The starting design was a nanobody (VHH) of 116 residues that sat against a largely helical face of a bacterial target, stage V sporulation protein S. All structures and binding outcomes described here were predicted computationally, and none was measured.

Target sequence: METLKVSSKSNPNKVAGAIVGSLNKNEKLEIQAIGAGAVNQASKALAVARRFLAEEGKDLYAVPGFIEVEIDGETRTGITFRVYLTKKKAE

Starting nanobody, numbered sequentially rather than by an antibody scheme: QLQLVESGGGLVQAGGSLRLSCTASGSTFIMGWFRQGPGKEREFVAYILVENGSIYYADSVKGRFTISRDNAKNTLYLQMNSLKSEDTAVYYCAALSADDNYDTVWGKGTRVTVSS

In silico complex, binder last:
Amino acid sequence: METLKVSSKSNPNKVAGAIVGSLNKNEKLEIQAIGAGAVNQASKALAVARRFLAEEGKDLYAVPGFIEVEIDGETRTGITFRVYLTKKKAE
Amino acid sequence: QLQLVESGGGLVQAGGSLRLSCTASGSTFIMGWFRQGPGKEREFVAYILVENGSIYYADSVKGRFTISRDNAKNTLYLQMNSLKSEDTAVYYCAALSADDNYDTVWGKGTRVTVSS
């Protein structure tokens, strides 16, 4: 499973491009975001990716989870999104 | 605001080749080609991730079409070989821009007609 690390300074459109590319290659990926700003940028990137995928007749869904990482000797809790490619629902 | 301008469309005989171009007025993170044939919904053709050059093709065009990009000219290309009547469509350039516009940016399209 490919992993994308997102920060509070990440550009949502850049991350969305990476999400689209990874999903079309592997049909799944994991996003890792430490801190509220990173989670915000990851969430925006997922929404942008959905808009782009819709033009391909595709969609995604994301399942949130926790991850623990060590930064400067301290354990930090972050958010993961396990992201899966799916077919766009007919409307 | 990012602008995308396509060119290179035209009339071509089946089995022939055509090269499409799309020039972007600003920085992009992903660029690609979509097409809409007569009476059909718009469909994916190919895209390229600008940062690392990763390329993805629709199954219907693999081996016949080649996507590429000239970073210096900020221009996306689609080389279309072994053209079939099924490839007749308006071809659209699409991109995600580096600015704060969260919508996919579309060009106006360039028409490709493949005759028998």
């Amino acid at each position: 499973m490919e992993t994308l690390k997102v920060s509070s300074k990440s550009n949502p459109n850049k991350v969305a491009g990476a999400i689209v590319g990874s999903l079309n290659k592997n049909e799944k990926l994991e996003i890792q975001a430490i801190g509220a700003g990173a989670v915000n940028q990851a969430s925006k990137a997922l929404a942008v990716a959905r808009r782009f995928l819709a033009e391909e007749g595709k969609d995604l869904y994301a399942v949130p989870g926790f991850i623990e990482v060590e930064i400067d000797g301290e354990t930090r809790t972050g958010i993961t999104f396990r992201v899966y490619l799916t077919k766009k629902k007919a409307e | 605001q990012l602008q995308l301008v396509e060119s290179g469309g035209g009339l071509v005989q089946a089995g022939g080749s055509l090269r499409l171009s799309c020039t972007a007025s600003g920085s992009t993170f992903i660029m690609g080609w979509f097409r809409q044939g007569p009476g059909k919904e718009r469909e994916f053709v190919a895209y390229i991730l600008v940062e690392n050059g990763s390329i993805y093709y629709a199954d219907s065009v693999k081996g016949r079409f080649t996507i590429s990009r000239d970073n210096a000219k900020n221009t996306l290309y689609l080389q279309m070989n072994s053209l079939k009547s099924e490839d007749t469509a308006v071809y659209y350039c699409a991109a995600l821009s580096a600015d704060d516009n969260y919508d996919t940016v579309w060009g106006k399209g360039t028409r490709v007609t493949v005759s028998s």

The binder's first hypervariable loop, CDR1, placed Phe29 against target Asn11, Asn13 and Lys14, and Ile30 against target Gly17, Val20 and Phe52. Binder Tyr47, Leu49 and Tyr56, in and around CDR2, gathered near target Gly21. CDR3 made backbone hydrogen bonds to target Asn11, Asn13 and Arg51, laid Leu96 and Tyr102 against target Val48, and paired Asp103 with target Arg51. Framework side chains met target Glu55 and Glu56. Each variant was built from and compared with the best design so far, called the baseline.

The first variant carried F29N, replacing the CDR1 ring that lay against target Asn11, Asn13 and Lys14 with a small amide. It was predicted to impair binding, and Phe29 stayed. The complex could not be modelled with confidence, so contacts could not explain the result, although a loss of nonpolar surface was one possibility.

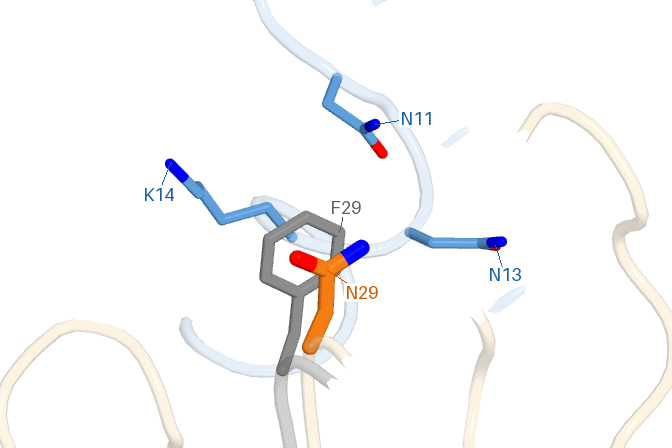
F29N is shown with the old side chain in gray, the new one in orange, and target Asn11, Asn13 and Lys14 in blue. Each close-up shows one of several predicted models, with close polar atoms joined by dashes; the description keeps to bonds found in a majority of the models.

The next variant combined F29V, at the same site, with S97G in CDR3, where serine made a backbone hydrogen bond to target Asn13. The pair was predicted to improve binding and became the baseline. Val29 touched target Asn13 and Lys14 but not Asn11, and Gly97 kept the backbone bond. Binder Tyr47 gained a hydrogen bond to target Glu56, while binder Phe34 and Leu96 left target Phe52. Smaller side chains may have let the loops settle differently, but neither mutation could be credited alone.

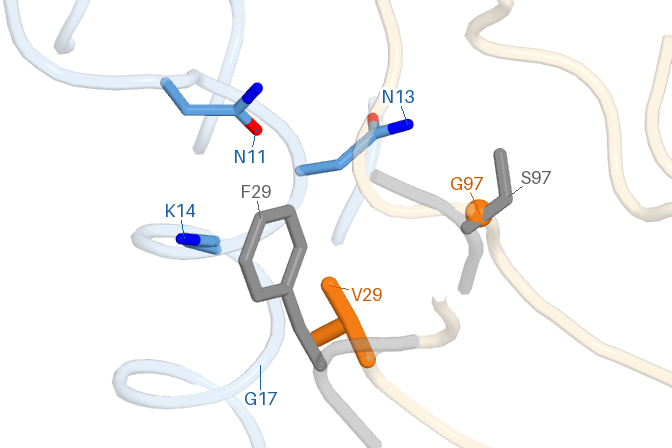
F29V and S97G are shown with target Asn11, Asn13, Lys14 and Gly17.

G97K put a long, positively charged side chain on the glycine whose backbone bonded to target Asn13. Predicted binding fell sharply, and Gly97 was retained. The backbone bond survived, but binder Tyr47 lost its hold on target Glu56 and bonded to the backbone of target Gly21. Accommodating lysine may have disturbed the loop and shifted the wider interface.

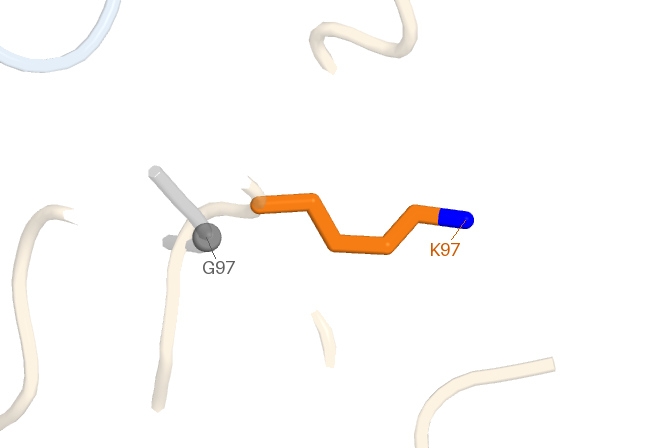
G97K is shown with no target residue near enough to draw.

N52S shortened a polar CDR2 residue that had no consistent contact with the target. The mutation was predicted to improve binding and was carried forward. Ser52 had no consistent partner either, so the contacts left the gain unexplained.

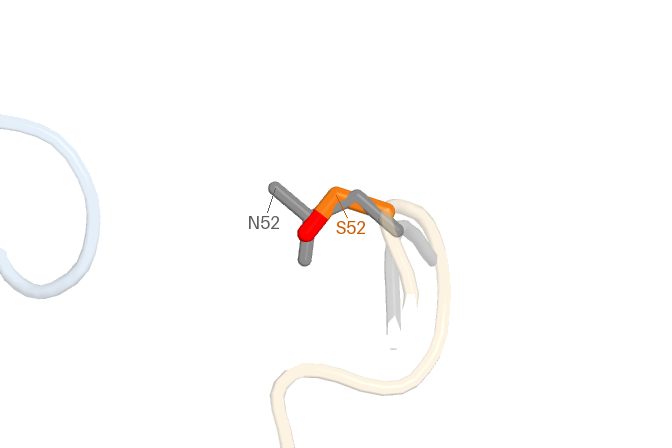
N52S is shown with no target residue within drawing range.

Also in CDR2, L49T exchanged a leucine that only grazed target Gly17, Val20 and Gly21 for a shorter, more polar residue. This was predicted to impair binding greatly, and the baseline stood. Thr49 brushed only Gly17, and binder Tyr47 lost its contacts with target Glu56. Glycines leave a helix surface flat and exposed, and leucine may have covered this patch more usefully than its light contacts suggested.

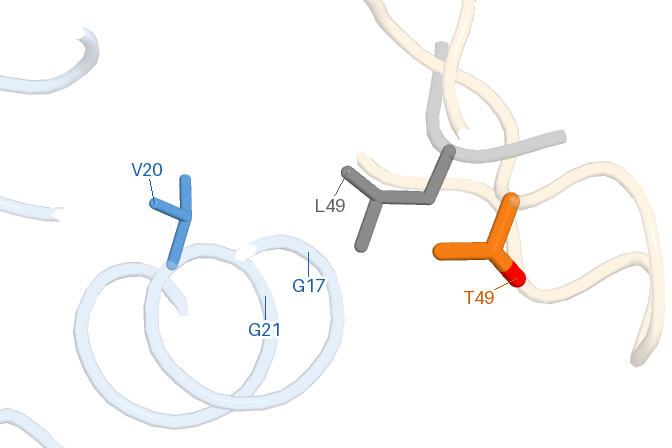
L49T is shown beside target Gly17, Val20 and Gly21.

Just beyond CDR2, Y56Q replaced a tyrosine that rested on target Asn24 in the baseline. Modelled binding improved, and Gln56 joined the baseline. Glutamine lay against the same asparagine. A flexible amide may have suited this polar edge better than a bulky ring, though no new hydrogen bond appeared to support the idea.

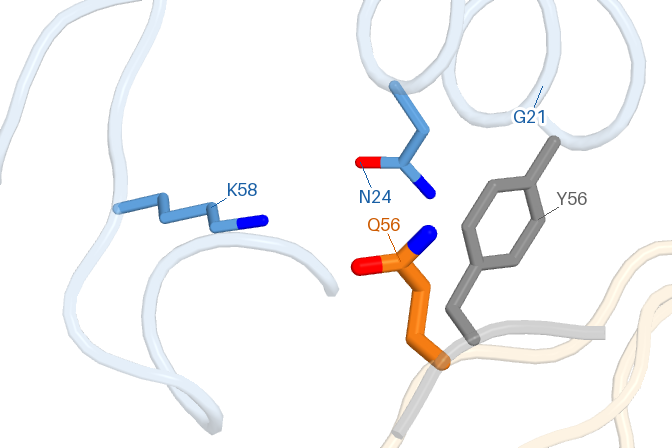
Y56Q is shown with target Gly21, Asn24 and Lys58.

In CDR3, Y102L substituted an aliphatic side chain for the ring that covered target Pro12 and Val48. The change was predicted to impair binding and was not kept. Leu102 reached both partners, and binder Ala98 gained a backbone hydrogen bond to target Asn11. The broad, flat tyrosine probably fitted this surface better, even though the partners were the same.

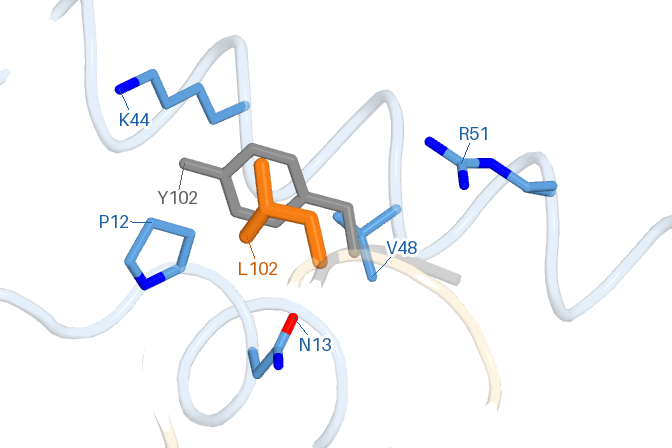
Y102L is shown among target Pro12, Asn13, Lys44, Val48 and Arg51.

V29A and Y102V together trimmed the valine touching target Asn13 and Lys14 and the tyrosine touching target Pro12 and Val48. A large loss of binding was predicted, so both were set aside. The smaller residues kept those partners, and Val102 added a backbone bond to target Arg51. However, binder Arg42 lost its salt bridge to target Glu55, and binder Tyr47 its hydrogen bond to target Asn24. Removing bulk from two loops may have altered how the nanobody sat, with each mutation's share unknown.

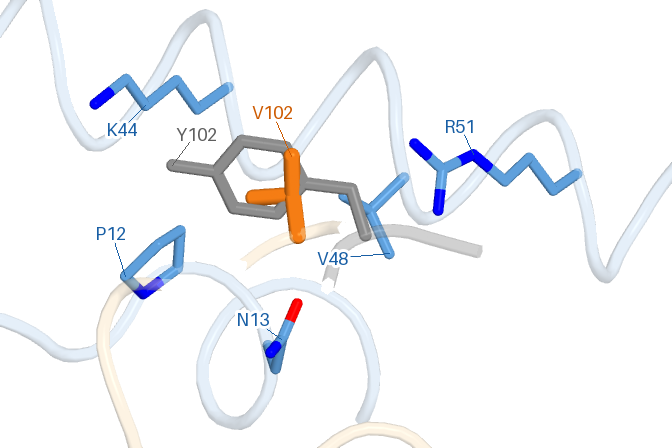
Y102V is shown with target Pro12, Asn13, Lys44, Val48 and Arg51.

D100E lengthened an acidic CDR3 residue that lacked a stable target contact. Predicted binding was essentially unchanged, and the baseline kept Asp100. Glu100 likewise found no lasting partner, although binder Ile30 gained contact with target Val20 and binder Ala98 bonded to target Asn11. A swap that preserved charge was presumably easy to tolerate at so loosely engaged a position.

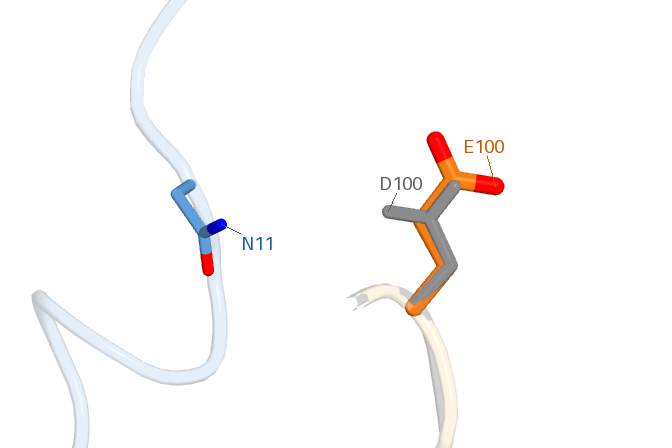
D100E is shown near target Asn11.

At the neighbouring position, D99L replaced an aspartate whose main chain hydrogen-bonded to target Asn13. The variant was predicted to impair binding severely and was dropped. Leu99 preserved that bond and binder Ala98 gained one to target Asn11, so the contacts did not account for the loss. Aspartate may have helped to shape the loop or keep it solvated.

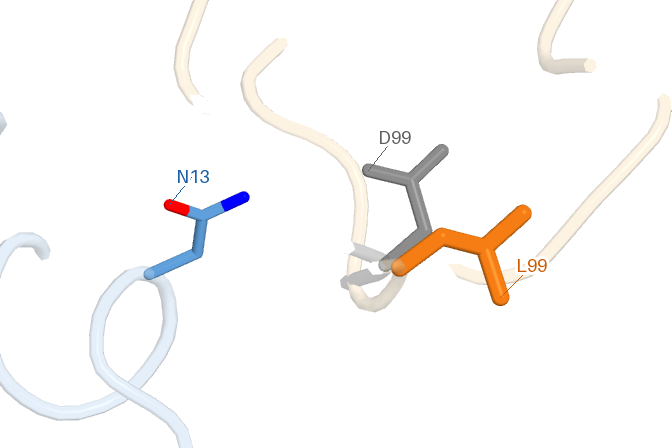
D99L is shown next to target Asn13.

V29M and I30F enlarged adjacent CDR1 residues, the valine against target Asn13 and Lys14 and the isoleucine against target Gly17 and Phe52. Computed binding was far weaker, and neither was adopted. Met29 traded Asn13 for Asn11, while Phe30 kept the isoleucine's partners. Binder Tyr47 lost contact with target Phe52 and Glu56, which suggested crowding at the centre of the interface by one or both mutations.

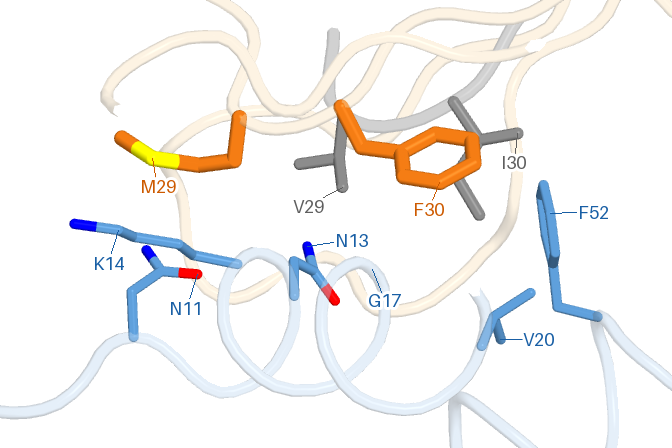
V29M and I30F are shown with target Asn11, Asn13, Lys14, Gly17, Val20 and Phe52.

Another variant paired G97S, restoring serine where the backbone bonded to target Asn13, with D103R, reversing the charge of the salt-bridge partner of target Arg51. Together they were predicted to impair binding strongly, leaving the baseline as it was. Ser97 kept its bond, but Arg103 placed a positive charge beside Arg51, and binder Asn101 lost its backbone bond to target Asn13. Repulsion was a likely contributor, though its effect could not be separated from that of the serine.

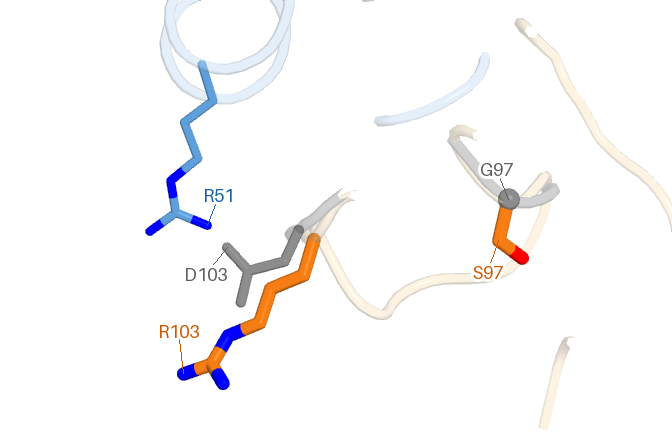
G97S and D103R are shown with target Arg51.

I30L changed only the branching of the CDR1 side chain that rested on target Gly17 and Phe52. Predicted binding dropped steeply, and Ile30 remained. Leu30 held Phe52 but lost Gly17. Binder Leu96 also left target Asn13, and the hydrogen bond from binder Tyr47 to target Glu56 disappeared. The site seemed to depend on the shape of isoleucine, since equal size and similar hydrophobicity were not enough.

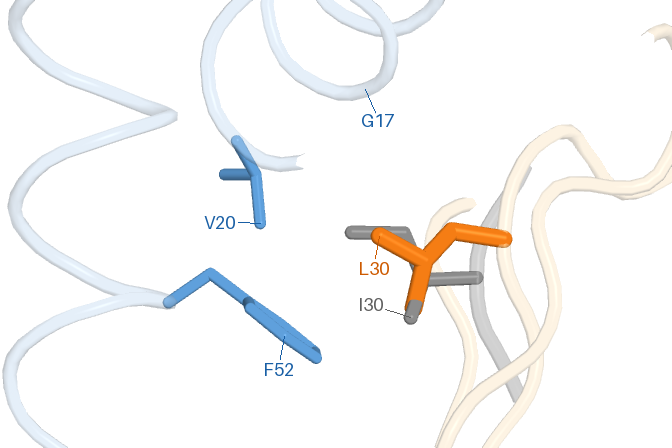
I30L is shown against target Gly17, Val20 and Phe52.

D103V put a neutral, nonpolar residue in place of the aspartate paired with target Arg51. It was predicted to impair binding greatly and was rejected. Val103 made only glancing contact with the arginine, and binder Tyr47 parted from target Glu56. A salt bridge gained between binder Glu51 and target Lys14 did not compensate. This single mutation suggested that losing the acid was costly even without introducing a like charge.

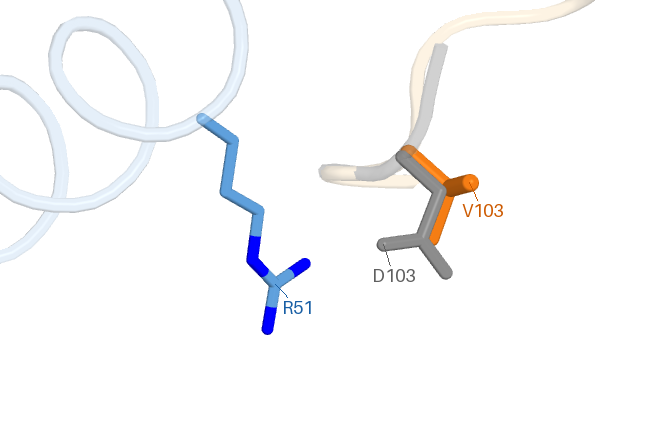
D103V is shown beside target Arg51.

V29L and G97L introduced leucine both at the valine touching target Asn13 and Lys14 and at the glycine bonded to Asn13. The prediction was for much poorer binding, and the baseline was kept. No reliable bound arrangement emerged, so new contacts could not be assigned. Added bulk at two positions near the same asparagine may have been difficult to accommodate.

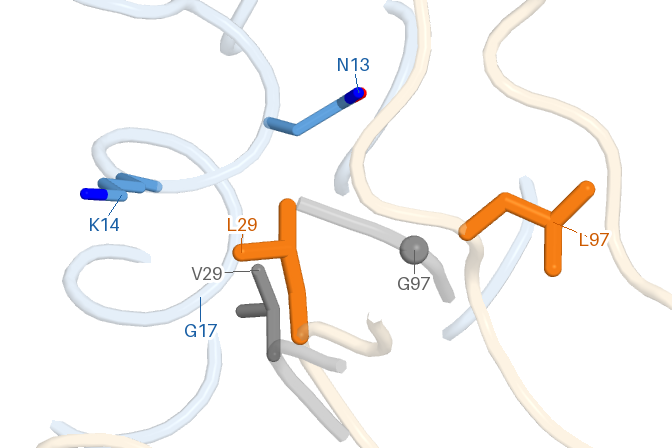
V29L and G97L are shown with target Asn13, Lys14 and Gly17.

Y102I placed a beta-branched side chain where tyrosine lay over target Pro12 and Val48. Modelled binding weakened, and Tyr102 stayed. Ile102 retained Val48 and made a backbone bond to target Arg51, but no longer reached Pro12. Taken with the leucine variant, this pointed to a preference for tyrosine's ring, as aromatic faces often stack well on proline, although a role for its hydroxyl was not excluded.

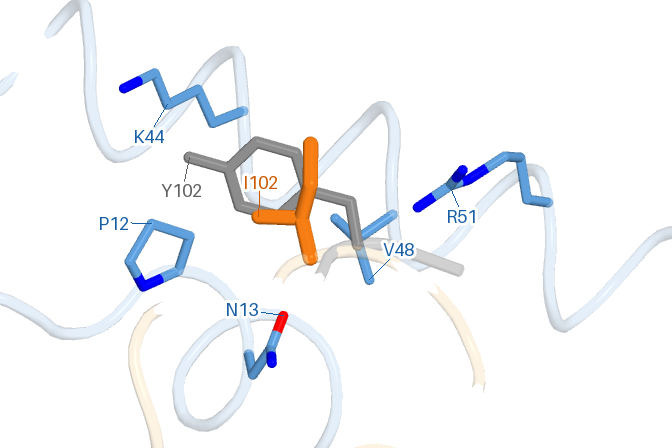
Y102I is shown among target Pro12, Asn13, Lys44, Val48 and Arg51.

N101D converted an amide to an acid at a CDR3 residue whose backbone bonded to target Asn13. This was predicted to impair binding and was not carried forward. The bond persisted and binder Ala98 gained one to target Asn11, so the contacts offered no clear cause. Another negative charge among binder Asp99, Asp100 and Asp103 may have strained the loop.

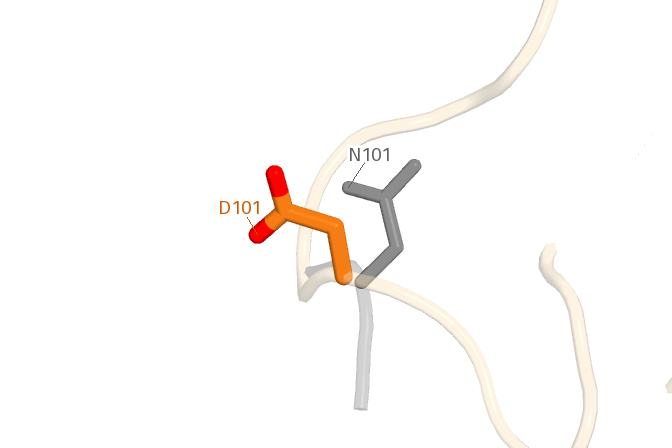
N101D is shown with no target residue close enough to include.

L49E introduced a carboxylate at the CDR2 leucine, which in this baseline leaned on target Val20. Binding was predicted to suffer heavily, and Leu49 was retained. Glu49 lay against target Gly17 instead, while binder Ile30 picked up Val20. The acid gained no salt bridge and was probably costly to shield from water. Like the threonine variant, it suggested that this patch favoured a nonpolar cover.

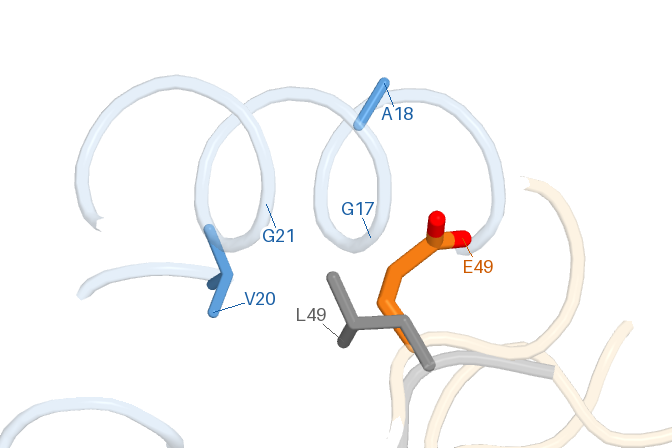
L49E is shown with target Gly17, Ala18, Val20 and Gly21.

The best design overall carried F29V, N52S, Y56Q and S97G. It was predicted to bind far better than the starting design, and its interface was modelled with confidence.

Final nanobody sequence: QLQLVESGGGLVQAGGSLRLSCTASGSTVIMGWFRQGPGKEREFVAYILVESGSIQYADSVKGRFTISRDNAKNTLYLQMNSLKSEDTAVYYCAALGADDNYDTVWGKGTRVTVSS

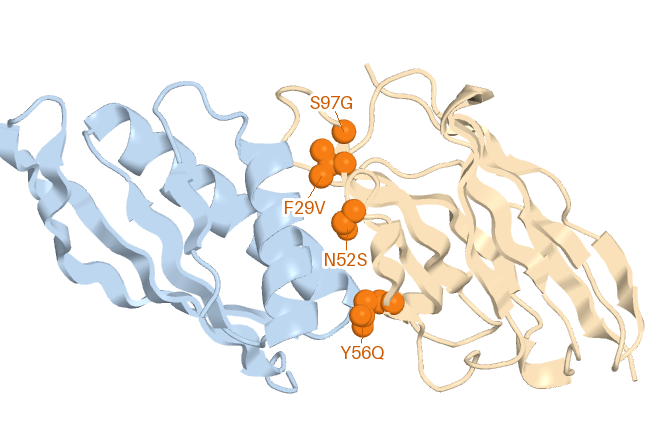
The whole final complex is shown with the target in pale blue, the binder in pale orange, and the side chains that differ from the start as orange spheres.

For this target, the predictions favoured a closely fitted nonpolar centre with polar contacts around it. Over target Gly17, Val20 and Phe52, the binder was best served by isoleucine at position 30 and leucine at 49. Over target Pro12 and Val48, Tyr102 outranked its aliphatic replacements, and an acid at binder position 103 was strongly preferred opposite target Arg51. Binder Tyr47 spanned target Val20 and Phe52 while hydrogen-bonding to Asn24 and Glu56, and binder Arg42 paired with target Glu55. Neither binder residue was mutated, but the bond from Tyr47 to Glu56 vanished in several of the poorest variants.

Around target Asn13, the predictions favoured a compact Val29 together with Gly97, and a CDR3 that kept Asp99 and Asn101. Binder positions 97, 99 and 101 bonded through the backbone, yet their side-chain identity still mattered. At the periphery, serine was preferred at binder position 52 and glutamine at 56, while position 100 accepted either acid. The changes to avoid were asparagine at 29, a long side chain at 97, added bulk or altered branching in the CDR1 contact pair, a polar or charged residue at 49, leucine at 99, an extra acid at 101, and loss of the negative charge facing target Arg51.